Reading the interface of a minibinder for TsaE

The starting design is a 92-residue minibinder modelled against the tRNA threonylcarbamoyladenosine biosynthesis protein TsaE from the Parcubacteria group, possibly just one domain of it.

Target: MEERISIKSLQDLDEFAKKFYKTLSLGDIILFSGPIGAGKTTFAQKIGAYFGTISPITSPTFVYIHTHPLLKMNKKGALLAHIDLYRVTNEHLFHSIGVSEYIGNPHVINIIEWGESFAHFFPYISKKVEFIPVSETERTLVIHTYPTPSP

Starting design: QKPEDVDVILRVRYDPEKDEIRIELPDGRSPDLKAEDVKLDEKGRVIGENPYKEFIDEVGKEGVEIAEEIYKLPKEQRSENVTFLPDKPLPQ

Folding the sequences together gives this model.
Amino acid sequence: MEERISIKSLQDLDEFAKKFYKTLSLGDIILFSGPIGAGKTTFAQKIGAYFGTISPITSPTFVYIHTHPLLKMNKKGALLAHIDLYRVTNEHLFHSIGVSEYIGNPHVINIIEWGESFAHFFPYISKKVEFIPVSETERTLVIHTYPTPSP
Amino acid sequence: QKPEDVDVILRVRYDPEKDEIRIELPDGRSPDLKAEDVKLDEKGRVIGENPYKEFIDEVGKEGVEIAEEIYKLPKEQRSENVTFLPDKPLPQ
């Protein structure tokens, strides 16, 4: 199933994040794709904000995995995992950063940037969001939603 | 910093049940950080100066800053894991 959304401003992106976060369930694995600067990280952060997360990290550090309590999910131990694989260049590092703790965990929603090269290691993909630049300020987001994972 | 330095990974983990932060190396080893060296209020927030400053050579400045930022949040809102690439190689 495919949906196309026109985003013409940061306000549009925020309004869509508000609609989008409500479609997510614990255990979902969401893959973001698109070029650097297309808005993937900003969108992930807006989704987190609608779940009630606070990002305490202000350092210019590259972060592979950042997890947040999902306060609005009313389930103890529920987490949002924001994973960025941009600097992951080989399978050894992919396994070393500890994604297996989060990807496929039924209590975790995963948002994964730059995960295309490693997607064959995921047990399933719930959604893909492709960020397609139209101009400097405009994006088309293409959302693919996949069936419930096989047993 | 080069892509070939990708095996340099730090994890800052917060355990909400124990109200403890651990700073972990890639293979799960943790710098020696004793709970008695950290003063916490009733909500588990750090009281006083940065208690991790003396360990900066082992865990890197960024790891200490992250631990400090996590502790400044209310207990129920604290990030449980930050896995990151340090700006500088860890001392060894």

The binder's third strand and the following L85 pair with the backbone of target residues F62 to T67. Its third helix and the next loop lie along target I54 to T61, while its N-terminal region reaches target L93 to E101. All structures and binding effects here are computed estimates that experiments would have to confirm. Swaps always refer to the binder, and each mutant is made from, and compared with, the best design so far, called the working design.

1. R11Q+E62L. R11, in the first strand, hydrogen-bonds to the backbone of target S96, and E62, in the third helix, rests against target T61. Carrying these swaps, the binder is predicted to bind about like the working design, which stays unchanged. Q11 bonds to the backbone of target I97 instead, and L62 only grazes target S59 and T61. One backbone hydrogen bond may simply substitute for another.

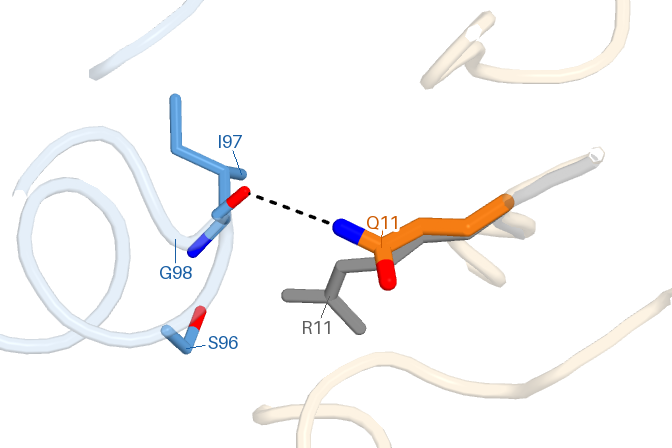
R11Q near target S96, I97 and G98, with the old side chain gray, the new one orange and target residues blue. Here and below, any dashes link polar atoms that lie close in one sampled model; the discussion ignores those that don't recur across predictions.

2. R11Q+R13K+E65I+E69R. Besides R11's hydrogen bond, this involves R13's salt bridge to target E101, E65's slight touch on target S59 and E69's hydrogen bond to target T58. Predicted binding drops sharply, and no reliable complex emerges. Since mutant 1 tolerates R11Q, suspicion falls on the other swaps, including the charge reversal at 69.

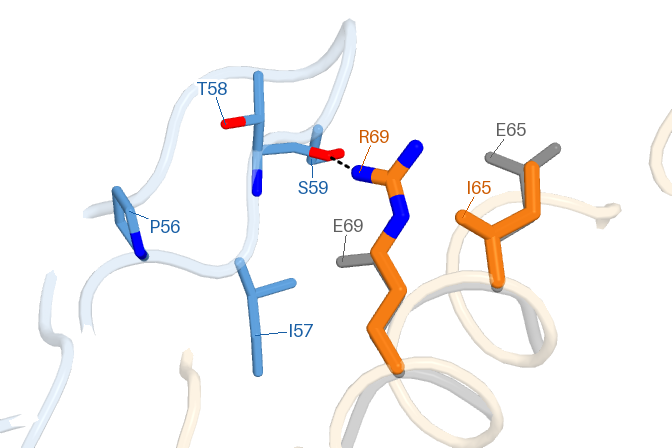
E69R and E65I beside target P56 to S59.

3. P26F+E69D+E76Q+E80A. Loop residue P26 has no lasting target contact, E69 bonds to target T58, E76 skims target P69 and L71, and E80 leans on target L79. If you make these swaps, expected binding falls steeply. The placement becomes uncertain. Aspartate keeps the charge but may be too short for target T58, while alanine offers little packing surface.

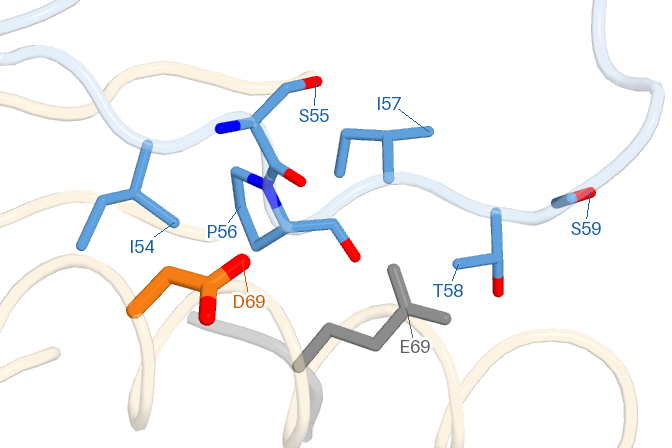
E69D near target I54 to S59, with the mutant overlaid on the earlier design's pose.

4. I66Q+L85Y. Helix residue I66 sits against target I57, while L85 pairs with the backbone of target F62 and touches target Y64. This mutant's computed affinity seems far lower than the working design's. It has no dependable pose. Glutamine makes a greasy contact polar and tyrosine adds bulk where the strand ends, so either could be responsible.

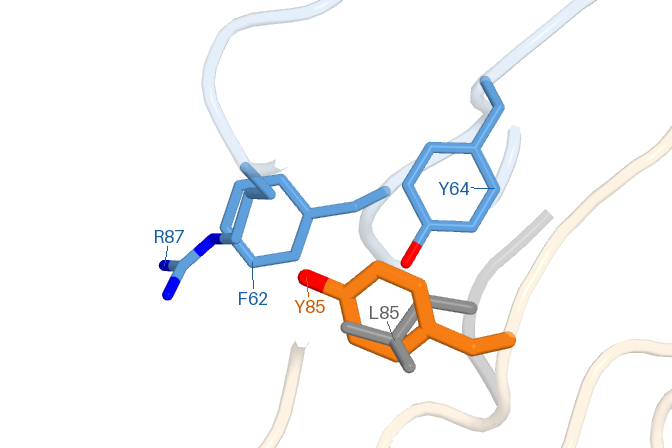
L85Y among target F62, Y64 and R87.

5. R13Y+E62T+N81H+V82I. R13 pairs with target E101 and E62 touches target T61. In the third strand, N81 bonds through its backbone to target T67 and meets target Y102, and V82 nestles against target V63 and H66. Swap these in and the binder ends up much weaker in the prediction, with no settled position. Losing the salt bridge or crowding the paired strand could explain it.

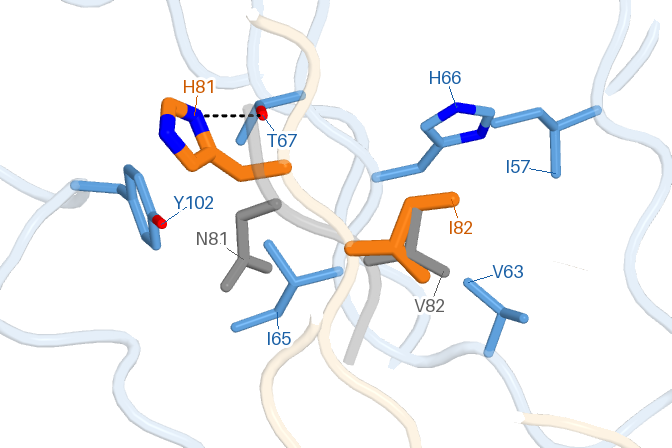
N81H and V82I with target I57, V63, I65, H66, T67 and Y102.

6. E62I+E76N. E62 lies against target T61, and loop residue E76 brushes target P69 and L71. With these swaps in place, the modelled binder plausibly binds worse. I62 still meets target T61 and N76 now rests on target L71, so the contacts leave the decline unexplained.

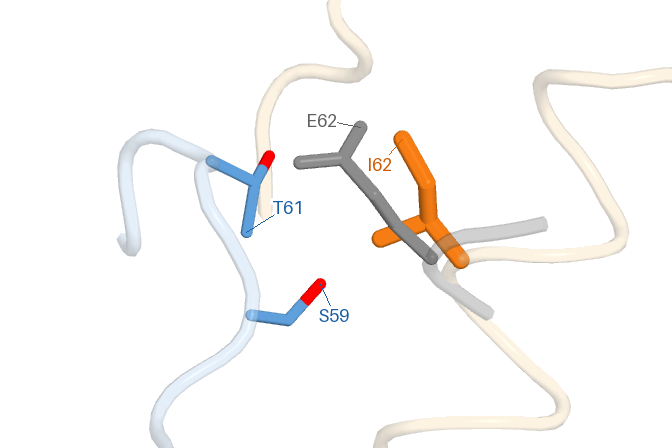
E62I next to target S59 and T61.

7. E69L+L73F. E69 bonds to target T58, and L73, just past the helix, covers target I54 and P56. Carrying this pair, the binder is predicted to bind far worse, and its location is unresolved. Leucine's side chain cannot hydrogen-bond, and phenylalanine may be too large for this nonpolar patch.

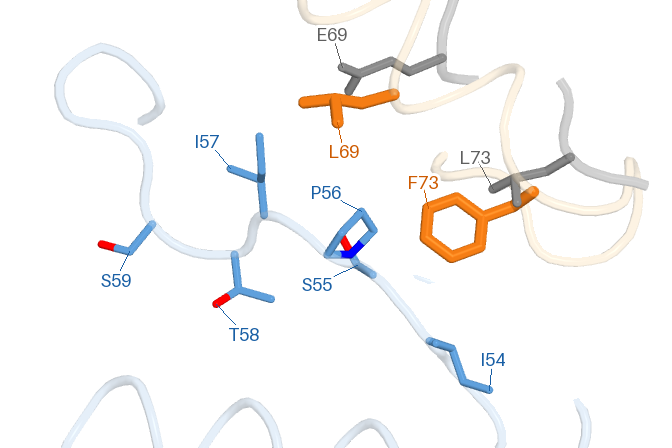
L73F and E69L along target I54 to S59.

8. E62D+E69R+L73F+V82F. The old residues contact target T61, T58, I54 with P56, and V63 with H66, respectively. Computed binding plunges, leaving no trustworthy arrangement. E69R and L73F have each appeared in a poorly faring mutant already, so the result says little about the ring at 82, though crowding is conceivable.

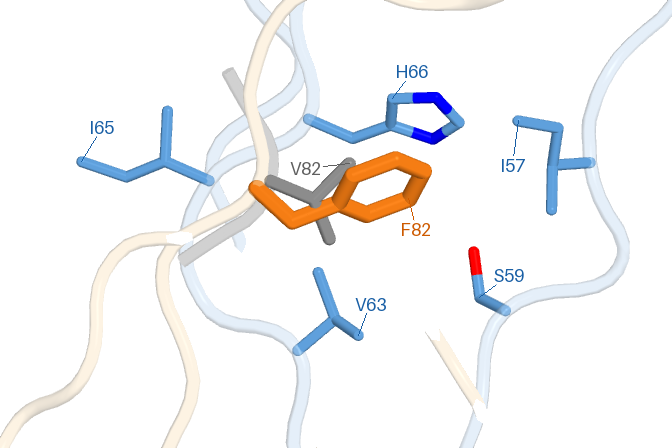
V82F amid target I57, S59, V63, I65 and H66.

9. Q77E+E80Q+N81S+F84I. Loop residue Q77 touches target I54 and L71. Along the strand, E80 meets target L79, N81 meets target T67 and Y102, and F84 covers target T61 and V63. If you make these swaps, predicted binding goes down. Q80 gains a backbone bond to target T67, S81 bonds to target Y102, and I84 keeps its neighbours. However, E77 loses target I54 and binder T83 loses target I97. The lost packing may outweigh the new hydrogen bonds.

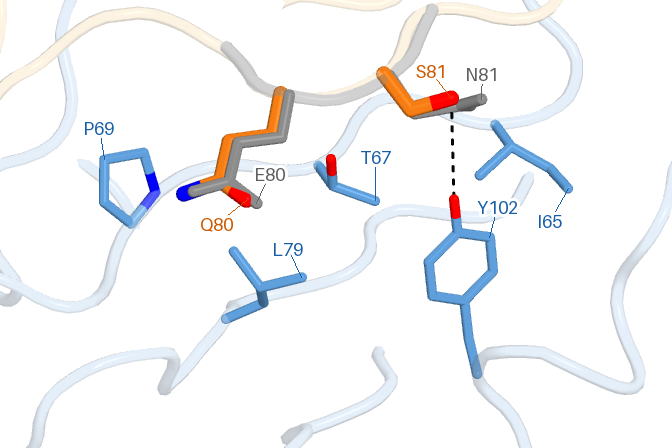
N81S and E80Q with target I65, T67, P69, L79 and Y102.

10. V6F+R13F+E69W+N81Y. V6, in the first helix, touches target L93, while R13, E69 and N81 engage target E101, T58 and T67. The affinity appears much lower in the calculation, which finds no convincing complex. These aromatic rings remove polar pairings and add considerable bulk, and their effects cannot be separated.

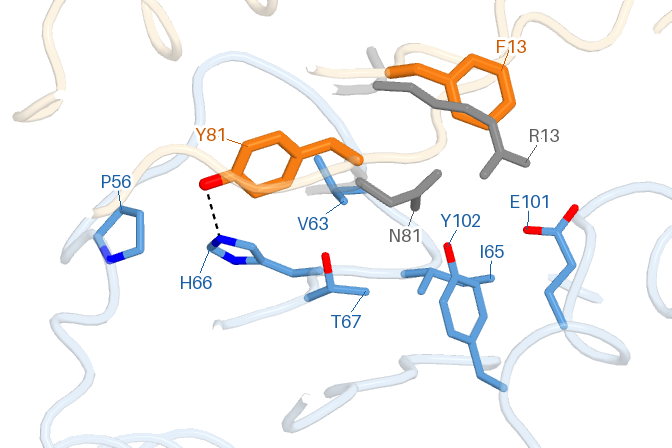
N81Y and R13F with target P56, V63, I65, H66, T67, E101 and Y102.

11. R11V+I70V. R11 bonds to the backbone of target S96, whereas helix residue I70 has no consistent target contact. Swap in both valines and you get a far weaker predicted binder, with an uncertain pose. Unlike arginine or glutamine, valine has no side-chain donor for the target backbone. Trimming I70 might also disturb the binder's own packing.

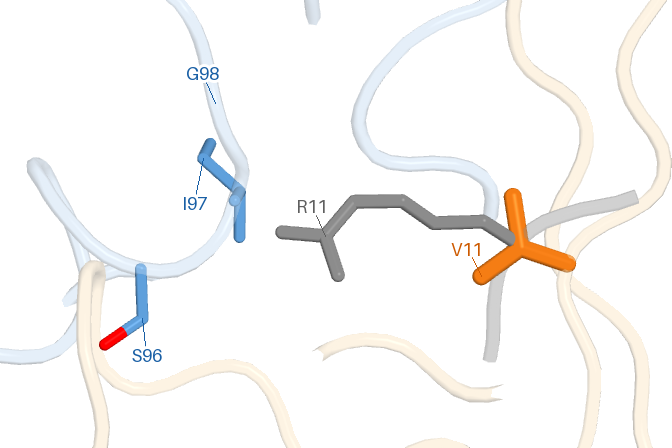
R11V near target S96, I97 and G98, with the mutant superposed on the earlier design's pose.

12. E65K+Q77K+N81E+T83V. E65 grazes target S59, Q77 touches target I54 and L71, and N81 meets target T67 and Y102. T83 pairs with the backbone of target Y64 and I65 and lies against them and I97. With these swaps, the binder plausibly binds better in the model, and this becomes the working design.

K77 adds a hydrogen bond to the backbone of target G52, and E81 bonds to target Y102 despite the nearby like charge of target E101. Binder E80 gains a backbone bond to target T67, while K65 makes no steady contact. V83 keeps threonine's shape and contacts without its hydroxyl, which probably suits these nonpolar neighbours. No single swap can claim the gain.

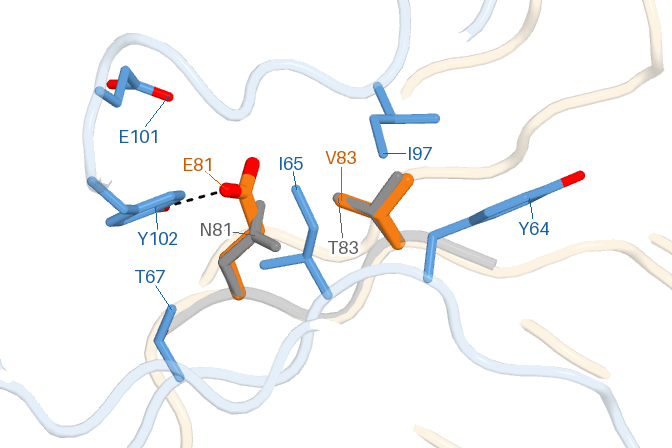
N81E and T83V with target Y64, I65, T67, I97, E101 and Y102.

13. S79N+V83I. S79, just before the strand, hydrogen-bonds to target H66, and V83 sits among target Y64, I65 and I97. Carrying these swaps, the binder is expected to bind far worse than the new working design. No firm placement is found. Both side chains grow, which suggests that at least one site has little spare room.

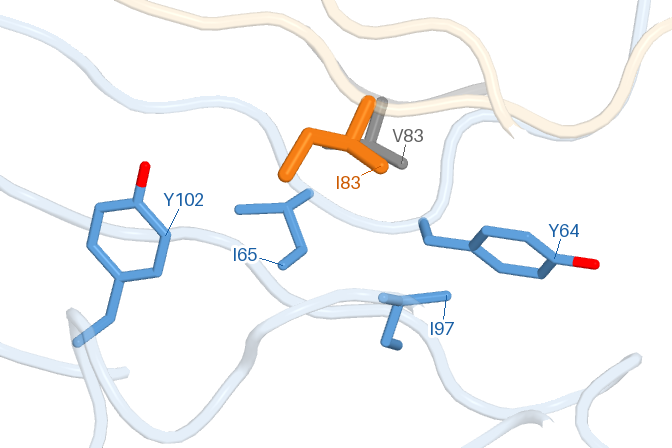
V83I among target Y64, I65, I97 and Y102.

14. I56L+E80R. I56, in the second helix, has no regular target contact, and E80 pairs with the backbone of target T67 and touches target L79. Predicted binding goes up, and both swaps join the working design. L56 stays off the interface, while R80 adds contact with target P69, perhaps through its longer side chain. Binder E69 gains a bond to target T58, although packing against target I57, L71 and Y102 loosens. An internal effect of L56 remains possible.

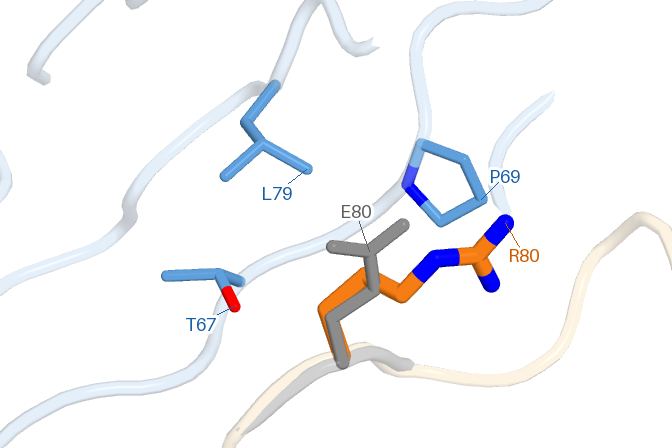
E80R beside target T67, P69 and L79.

15. E69N+V83L. E69 now touches target P56 and bonds to target T58, including its backbone, while V83 meets target Y64, I65 and I97. If you make this pair of swaps, modelled binding falls a long way and the pose is left in doubt. Asparagine may lack glutamate's reach, and leucine, like isoleucine earlier, may overfill position 83.

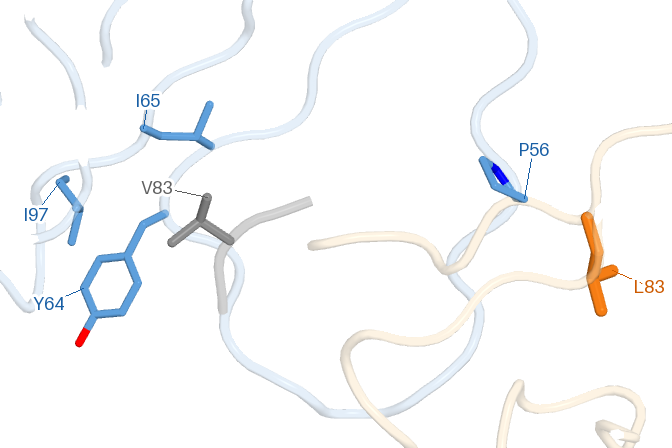
V83L near target P56, Y64, I65 and I97, with the mutant placed on the earlier design's pose.

16. I9T+R78Y. Both lie in loops, I9 against target L93, S96 and I97, and R78 just reaching target P69. Computed affinity looks far lower, with no credible docking. Threonine may weaken a nonpolar contact or the binder's own fold, but the tyrosine could equally be at fault.

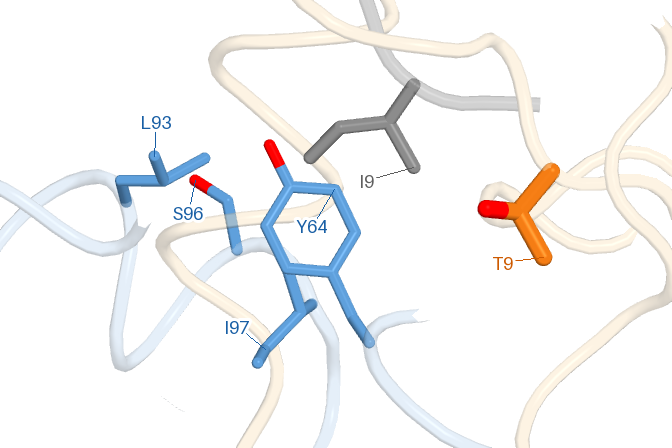
I9T near target Y64, L93, S96 and I97, with the mutant aligned to the earlier design's pose.

17. R13H+E81K. R13 forms a salt bridge with target E101, while E81 sits near that same acid and bonds to target T67 and Y102. Swap these in and the binder is predicted to end up weaker. K81 makes its own bridge to target E101 and keeps its hydrogen bonds, but H13 loses contact and binder E69 loses a bond to target T58. Apparently the new bridge does not make up for those losses.

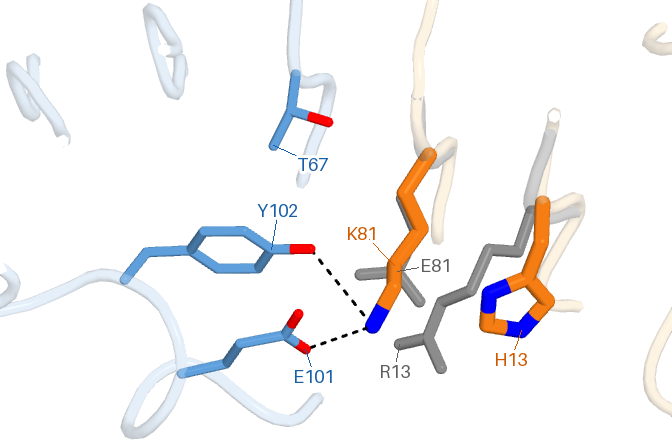
E81K and R13H with target T67, E101 and Y102.

18. E68A+L90V. Neither E68, in the third helix, nor L90, in the tail, keeps a steady target contact. With these swaps, the binder plausibly binds better by computation, and both are kept. V90 pairs with the backbone of target P60, and binder E62 bonds to and rests on target T61. Binder I9 trades target L93, S96 and I97 for Y64. Valine's liking for extended backbones may help the tail lie down, and A68, still without contact, may steady the helix.

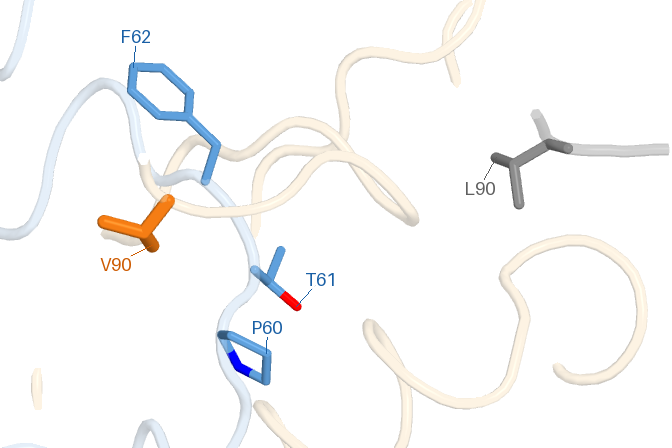
L90V near target P60, T61 and F62, with the previous binder overlaid on the new pose.

The best design overall is mutant 18, carrying I56L+E65K+E68A+Q77K+E80R+N81E+T83V+L90V. It is predicted to bind far better than the start, with a confidently modelled interface.

Final design: QKPEDVDVILRVRYDPEKDEIRIELPDGRSPDLKAEDVKLDEKGRVIGENPYKEFLDEVGKEGVKIAAEIYKLPKEKRSREVVFLPDKPVPQ

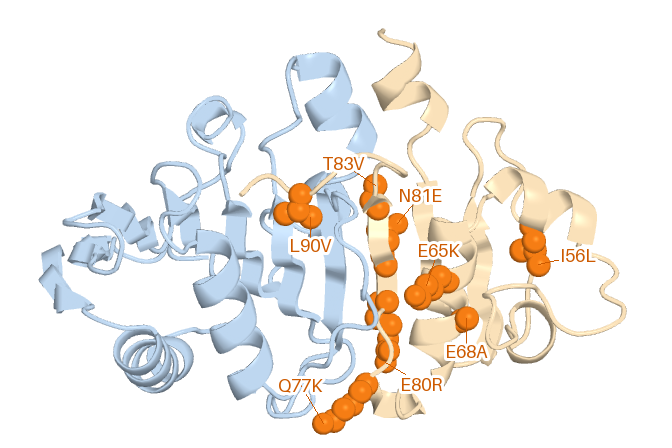
The whole final complex, with the target pale blue, the binder pale orange and side chains that differ from the start as orange spheres.

The predictions favor a binder that pairs its backbone, through positions 80 to 85, with target F62 to T67. Along that strand they favor a long arginine at 80, a hydrogen-bonding partner for target Y102 at 81, compact valines at 82 and 83, and nonpolar residues at 84 and 85. In the final model the tail extends the interface, with K88, V90 and Q92 bonding to the backbone of target F62, P60 and G37.

Around the strand, they favor arginine at 13 for target E101, a donor at 11 for the backbone of target S96 or I97, and lysine at 77 for that of target G52. They also favor leucine at 73 over target I54 and P56, and a small serine at 79 for target H66.

The predictions argue against enlarging 82 or 83, crowding the interface with new aromatic rings, or replacing R13 or E69. Every mutant that changes E69 fares far worse, even though binder K65 supplies the bond to target T58 in the final model. Since all swaps come in combinations, each preference remains an inference.